The target is a putative pre-16S rRNA nuclease from Alphaproteobacteria. Its site is a largely hydrophobic helical surface, bordered by charged side chains, a loop and a short stretch of strand.

Target sequence: MAIRNLMELKASLPRNGRLMGLDLGEKTIGLAVSDPGLSVASPVGTIRRTKFTQDAQELARAMRDRDVRALVVGLPVNMDGTEGPRCQSVREFSRLLLQRPQLFGFEPEIAFWDERLSTSAVERMMIGWDMTRKRRDEVVDKMAAAYILQGALDRLRQGDAAPGGSDDERDEDGDTDGEDGGGDGGGE

Starting binder, a 66-residue helical minibinder: SKKEIREEIEENKELVALSKYMRQNVLEQLKIYGFDNAELQRLYRFFKTQVGVYKRQLKEAQERLQ

Computed backbone of the complex, before any changes:
């Protein structure tokens, strides 16, 4: 039950709860955090990966330091919509986190965010600026996490535009659950 | 420490400059592909917001150095 869609993740937050965004790379994990109003993502650091348990402990510390219990994890879906080895690695890391709630002292909650357009933004951040390769990679890792989280925050803001009732602002495909055209947007 | 604060200042200066550069790059692409391009508008807003985030962080770090 700890993997949620984005709207369920928001619904589970305490008052003034914040979200943390993760950019899982091969060598690093980029981190970003939202404000309590869920409006703006700010980069907050990078974990240099070693082993899962050490990586998870550093993540848990970062979450505790910022009073965050919920993660938005970038999911690097291929542009054609298929999932390759990078997506498998992201899902496996998330699964292992959920098996180790003792590392956090709470049960973390996770939503995935489709990164198909994030790869293009990351590439643009890497070029056109006079920096060392190492420094550029460090900056890009932070900004990629913020970009992932900001995309999710923007999506949540669209969902909040319908404050009540059964009026629906159509999500991208609100006719999937064995019911066409049905959406429960604005579910208050 | 003052050394860590100075590093934070330099990092945020770089992030301000990079975010402004990227914002301008996206604006130029909006002129080419049309201002109704949703993806480019999202990127434009992102970098505009990040300029503000880094400017605020820069100001706060400078105040702590004093």
């Amino acid at each position: 039950m700890a993997i949620r869609n984005l709207m369920e993740l928001k619904a589970s937050l305490p008052r003034n709860g914040r979200l943390m965004g993760l950019d899982l790379g091969e060598k690093t994990i980029g981190l970003a955090v939202s404000d309590p109003g869920l409006s703006v993502a700010s980069p907050v650091g990078t974990i240099r990966r070693t082993k899962f348990t050490q990586d998870a402990q550093e993540l848990a510390r970062a979450m505790r330091d910022r009073d965050v219990r919920a993660l938005v994890v970038g999911l690097p879906v291929n542009m054609d919509g298929t999932e390759g080895p990078r997506c498998q690695s992201v899902r496996e890391f998330s699964r292992l986190l959920l098996q180790r709630p003792q590392l956090f002292g709470f049960e973390p909650e996770i939503a995935f965010w489709d990164e198909r357009l994030s790869t293009s933004a990351v590439e643009r951040m890497m070029i056109g600026w006079d920096m060392t390769r190492k420094r550029r990679d460090e900056v890009v890792d932070k900004m990629a996490a913020a970009y992932i989280l900001q995309g999710a925050l923007d999506r949540l803001r669209q969902g909040d535009a319908a404050p009540g009732g059964s009026d629906d602002e159509r999500d991208e495909d609100g006719d999937t659950d064995g019911e066409d055209g049905g959406g429960d947007g604005g579910g208050e | 420490s003052k050394k860590e604060i100075r590093e934070e200042i330099e990092e945020n200066k770089e992030l301000v400059a990079l975010s402004k550069y990227m914002r301008q790059n996206v604006l130029e692409q909006l002129k080419i592909y049309g201002f109704d391009n949703a993806e480019l508008q999202r990127l434009y807003r992102f970098f505009k917001t990040q300029v503000g985030v880094y400017k605020r962080q820069l100001k706060e770090a400078q105040e702590r150095l004093q």

At the outset, the binder's first helix meets target Val139, Lys142 and Met143, while its second runs from target Tyr147 to the strand around Ser42. All structures and outcomes here are computed, not measured, and real binding may differ. Each trial modifies the incumbent, the best design so far.

Trial 1, p.Phe46Val with p.Val53Tyr, is predicted to be severely damaging. On the second helix, binder Phe46 lies against target Ala146, Tyr147 and Gln150, and binder Val53 against target Ser42. The variant cannot be placed reliably, and either shrinking the first side chain or enlarging the second could be responsible.

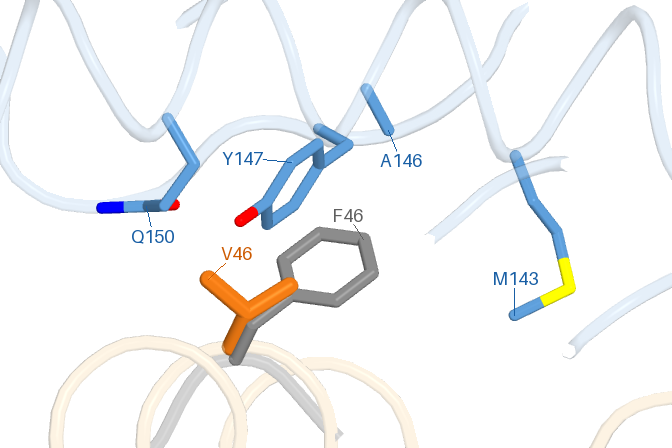
p.Phe46Val overlaid on the earlier pose, with the old side chain gray, the new one orange, and target Met143, Ala146, Tyr147 and Gln150 blue. Each close-up shows one of several predicted models, with close polar atoms joined by dashes; the discussion ignores those that don't recur across predictions.

Trial 2, p.Phe46Ile alone, is strongly disfavored by the calculation. No dependable pose emerges. Isoleucine is hydrophobic, but its branched shape probably cannot reproduce the broad face that the ring offers target Tyr147.

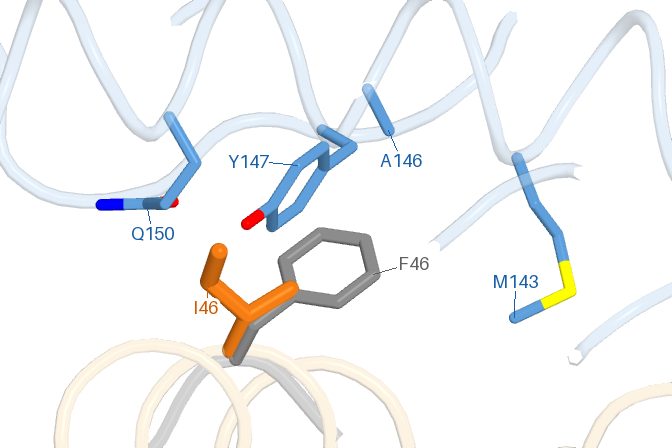
p.Phe46Ile on the earlier pose, beside target Met143, Ala146, Tyr147 and Gln150.

Trial 3, p.Phe46Met, gives a large predicted loss. The binder's placement is again uncertain. Methionine is longer and more flexible than isoleucine, so reach and hydrophobicity together seem insufficient here.

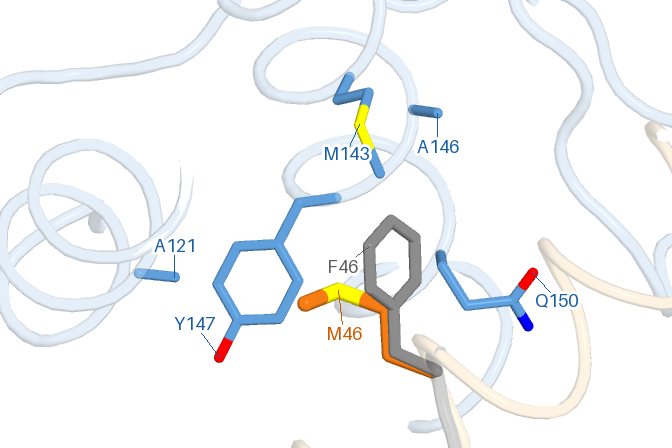
p.Phe46Met on the earlier pose, near target Ala121, Ala146, Tyr147 and Gln150.

Trial 4, p.Glu11Leu with p.Gln29Met, is expected to yield a weaker binder. On the first helix, Glu11 forms a salt bridge with target Lys142, whereas Gln29 has no regular partner. Losing that charge pair is the likelier cause, though there is no trustworthy pose to confirm it.

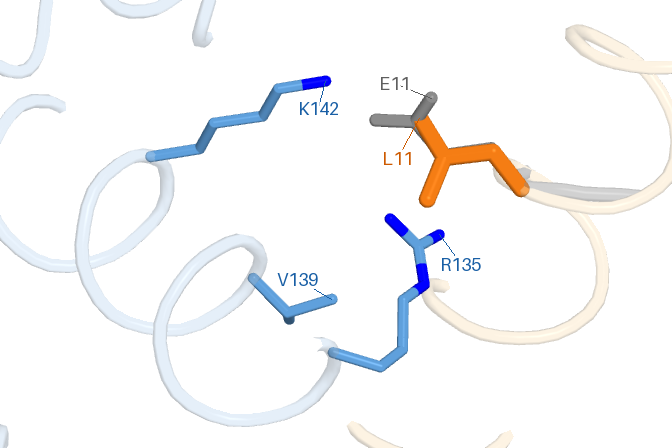
p.Glu11Leu on the earlier pose, with target Arg135, Val139 and Lys142.

Trial 5 combines p.Glu11His, p.Leu18Glu and p.Leu43Val, and is heavily disfavored by the calculation. It removes the acid facing target Lys142, puts a charge where Leu18 covered target Val139 and Met143, and shortens a side chain resting on target Tyr147. Any of these might hurt, and the resulting pose is unresolved.

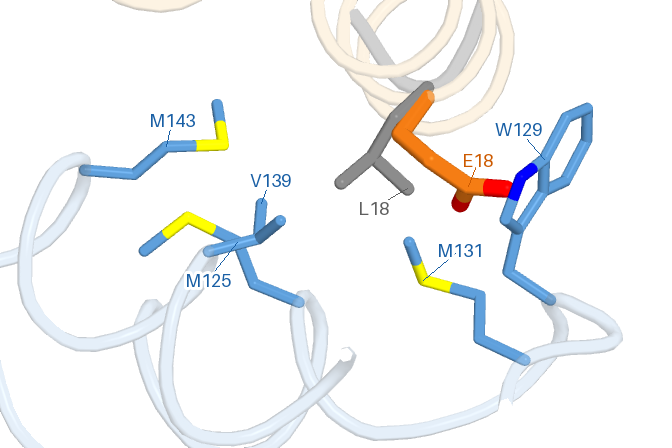
p.Leu18Glu on the earlier pose, among target Met125, Trp129, Met131, Val139 and Met143.

Trial 6, p.Arg42Glu with p.Phe46Leu, is predicted to be very damaging. Binder Arg42 only grazes target Asp154, though an acid there could be repelled. The variant has no reliable pose, and the earlier single substitutions suggest that losing the ring could suffice.

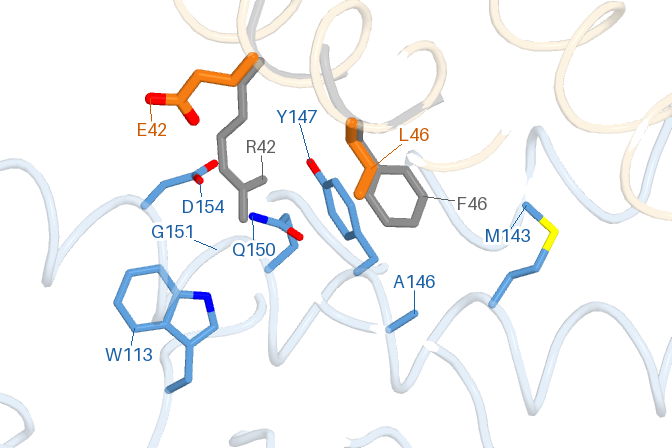
p.Phe46Leu and p.Arg42Glu on the earlier pose, near target Trp113, Tyr147, Gln150 and Asp154.

Trial 7, p.Glu14Leu with p.Gln29Glu, gives a large predicted gain and becomes the incumbent. Neither original residue had a steady partner. Now Leu14 rests on target Trp129, while Glu29 pairs with target Arg124 and lies against Met125. The pose shifts: binder Glu11 reaches target Arg135, binder Leu18 trades target Met143 for Met126, and binder Tyr21 hydrogen-bonds to the target backbone at Ile127. The first helix appears better anchored, but the credit cannot be divided between the substitutions.

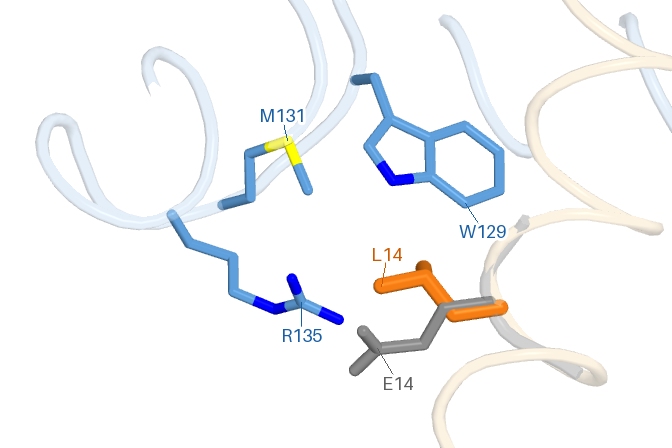
p.Glu14Leu, with the old binder overlaid on the new pose, near target Trp129, Met131 and Arg135.

Trial 8, p.Arg23Glu with p.Arg45Glu, is expected to make a much weaker binder. Neither position holds a steady contact before or after, so local contacts do not explain it. Elsewhere, binder Leu14 leaves target Trp129 and binder Tyr21 loses its hydrogen bond. The added negative charge may sit poorly with the target's acidic tail.

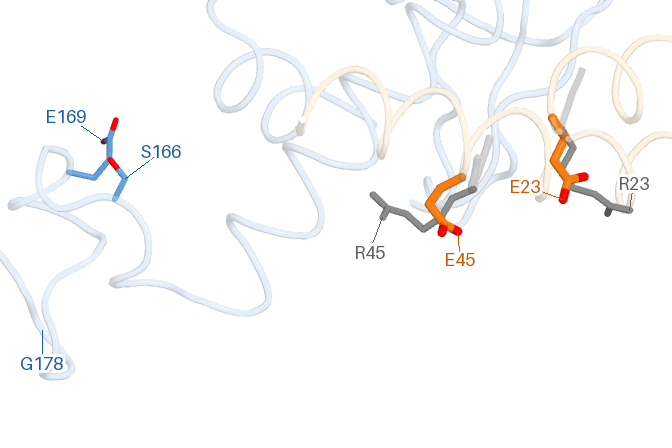
p.Arg45Glu and p.Arg23Glu, with target Ser166, Glu169 and Gly178.

Trial 9, p.Leu15Met, is predicted to be advantageous and is carried forward. Both side chains sit on target Val139, but flexible methionine may fit it more comfortably. On the second helix, Phe47 and Gln50 pick up target Met143, although binder Arg42 loses its links to target Glu115 and the Tyr147 backbone.

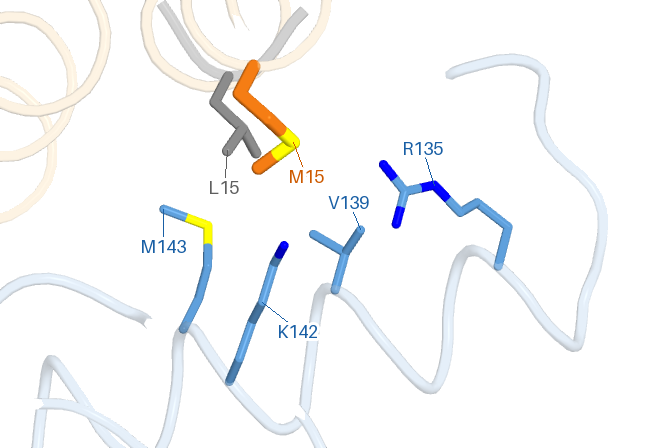
p.Leu15Met beside target Arg135, Val139, Lys142 and Met143.

Trial 10, p.Tyr21Phe, is predicted to be tolerated, leaving the incumbent in place. The hydrogen bond to the target's Ile127 backbone goes with the hydroxyl, but the ring still lies along target Met126 through Trp129. Ring packing seems to matter more than that bond.

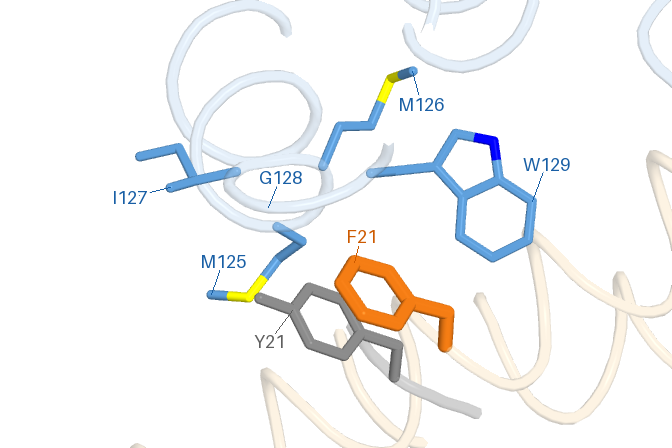
p.Tyr21Phe with target Met125 through Trp129.

Trial 11, p.Tyr21Trp with p.Phe46Val, brings a large predicted loss. It enlarges the ring beside target Trp129 and removes the one on target Tyr147, leaving no credible pose. Given the sensitivity of binder position 46, this says little about tryptophan at 21.

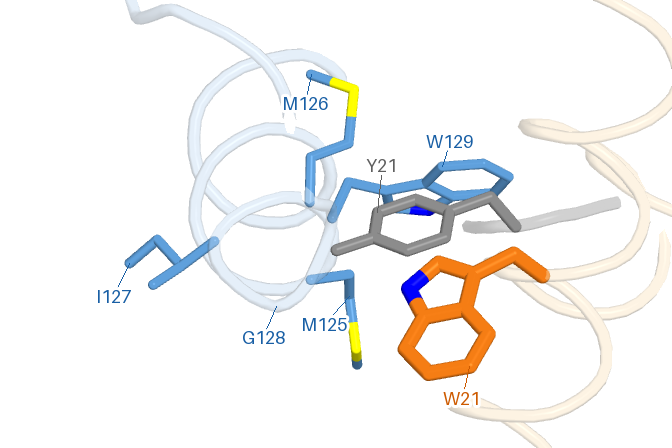
p.Tyr21Trp with target Met125 through Trp129.

Trial 12 makes p.Glu11Asp, p.Leu14Ala and p.Arg23Glu, and is computed to be about neutral, so the incumbent stays. Asp11 keeps the salt bridge to target Arg135, Ala14 only brushes target Trp129, and position 23 gives up a glancing contact with target Asp177. Leucine at 14 thus looks dispensable, and suspicion for trial 8 moves toward p.Arg45Glu or the combined charge reversal.

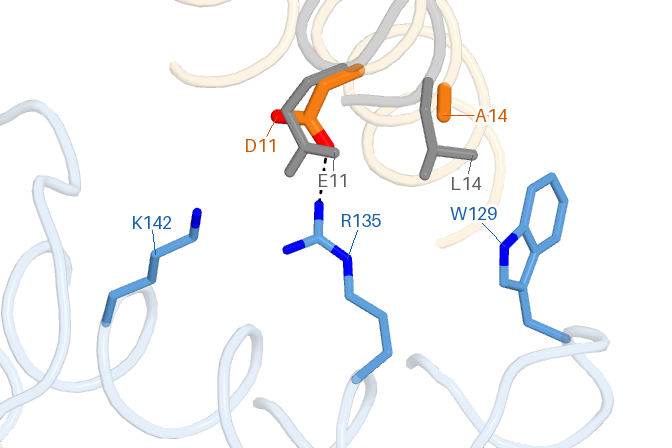
p.Glu11Asp and p.Leu14Ala near target Trp129, Arg135 and Lys142.

Trial 13, comprising p.Met15Leu, p.Phe46Val and p.Gln57Asn, is strongly disfavored by the calculation. It undoes the favorable change at target Val139, removes the ring from target Tyr147 and shortens a residue that skims target Ser42. The pose is undetermined, but losing Phe46 is the leading suspect.

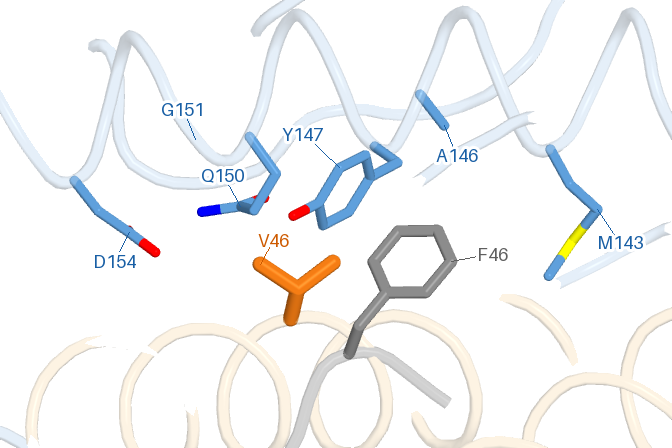
p.Phe46Val near target Met143, Ala146, Tyr147 and Gln150.

Trial 14, p.Lys20Met with p.Val26Glu, is predicted to be highly damaging. Position 20 has no steady partner in either form, but Val26 lay on target Met125 and Glu26 does not. The binder shifts, making new contacts farther along its chain while losing the Glu29 bridge to target Arg124 and the hydrogen bonds from binder Tyr21 and Asn25. A charge beside that methionine is probably unwelcome.

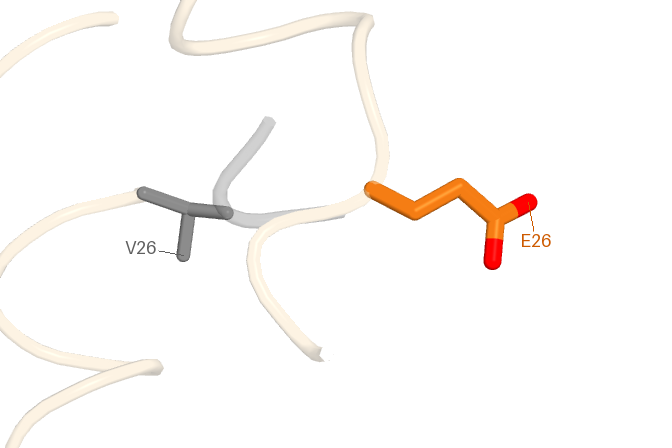
p.Val26Glu, with the old binder overlaid on the new pose and no target residue close enough to draw.

Trial 15, p.Phe46Val by itself, produces a large predicted loss. Without the ring against target Ala146, Tyr147 and Gln150, the binder cannot be placed with confidence. This substitution alone could therefore account for trials 1, 11 and 13.

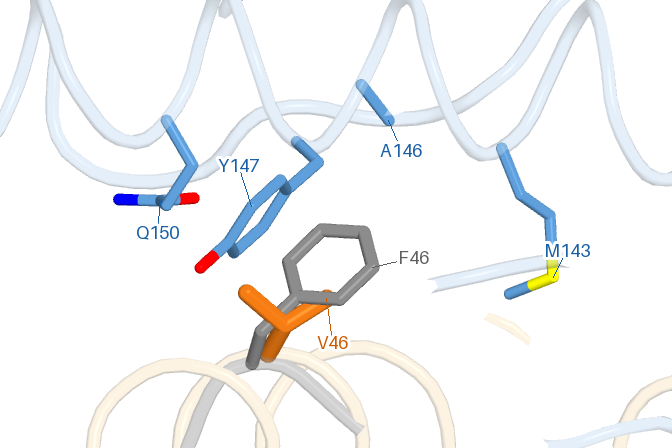
p.Phe46Val on the earlier pose, beside target Met143, Ala146, Tyr147 and Gln150.

Trial 16, p.Met15Glu with p.Arg42Val, is expected to give a far weaker binder. Glu15 exchanges packing on target Val139 for salt bridges to Arg135 and Lys142. Binder Val42 settles on target Tyr147, which the arginine scarcely reached, and binder Leu14 leaves target Trp129. The new charge pairs may not repay the lost hydrophobic cover, though removing Arg42 could also contribute.

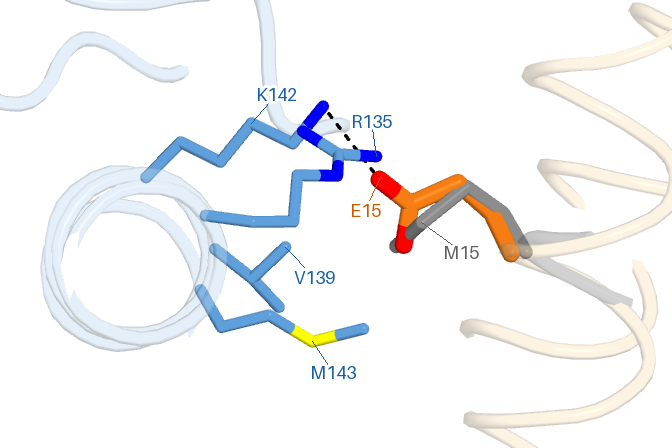
p.Met15Glu among target Arg135, Val139, Lys142 and Met143.

Trial 17, joining p.Leu14Glu, p.Met22Ala and p.Val26Ala, is favored by the calculation and becomes the incumbent. Position 14 leaves target Trp129 for a salt bridge with Arg135, which the same glutamate lacked in the starting pose. Binder Met22 touched target Val122, Met125, Met126 and Met143; Ala22 keeps only Met125, which binder Ala26 now merely grazes. Elsewhere, binder Tyr21 adds target Gly128 and binder Phe46 adds target Met143. Smaller, uncharged side chains may let the helices seat better, but no substitution is tested alone.

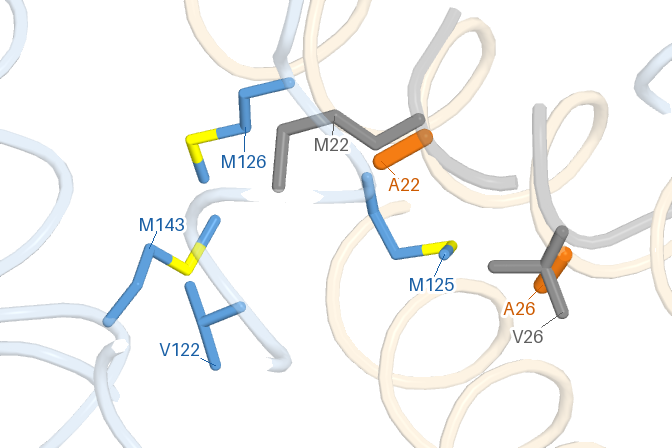
p.Met22Ala and p.Val26Ala with target Val122, Met125, Met126 and Met143.

The best design overall is that of trial 17, a large predicted gain over the start with a confidently modelled interface. It carries p.Leu15Met, p.Met22Ala, p.Val26Ala and p.Gln29Glu, with position 14 back at its original glutamate.

Final sequence: SKKEIREEIEENKEMVALSKYARQNALEELKIYGFDNAELQRLYRFFKTQVGVYKRQLKEAQERLQ

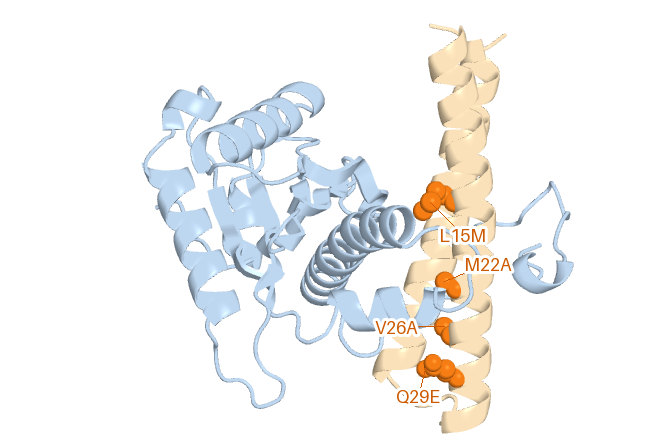
The whole final complex, target pale blue and binder pale orange, with side chains that differ from the start as orange spheres.

The predictions favor, above all, phenylalanine at binder position 46, against target Ala146, Tyr147 and Gln150. Around it, binder Leu43 and Phe47 extend the modelled hydrophobic contact, and Gln50 hydrogen-bonds to the target strand at Ala41. On the first helix they favor methionine at 15 over target Val139, leucine at 18 and tyrosine or phenylalanine at 21 near target Trp129, and small nonpolar residues at 22 and 26 beside target Met125. Acids suit the rim, with 11 and 14 facing target Arg135 and 29 facing target Arg124, although that evidence comes from combined substitutions.

The clearest thing to avoid is a nonaromatic replacement for Phe46. Less cleanly, the predictions also argue against removing the acid at 11, reversing the charge at 45, or placing acids at 15, 18 or 26, where the target presents hydrophobic surface.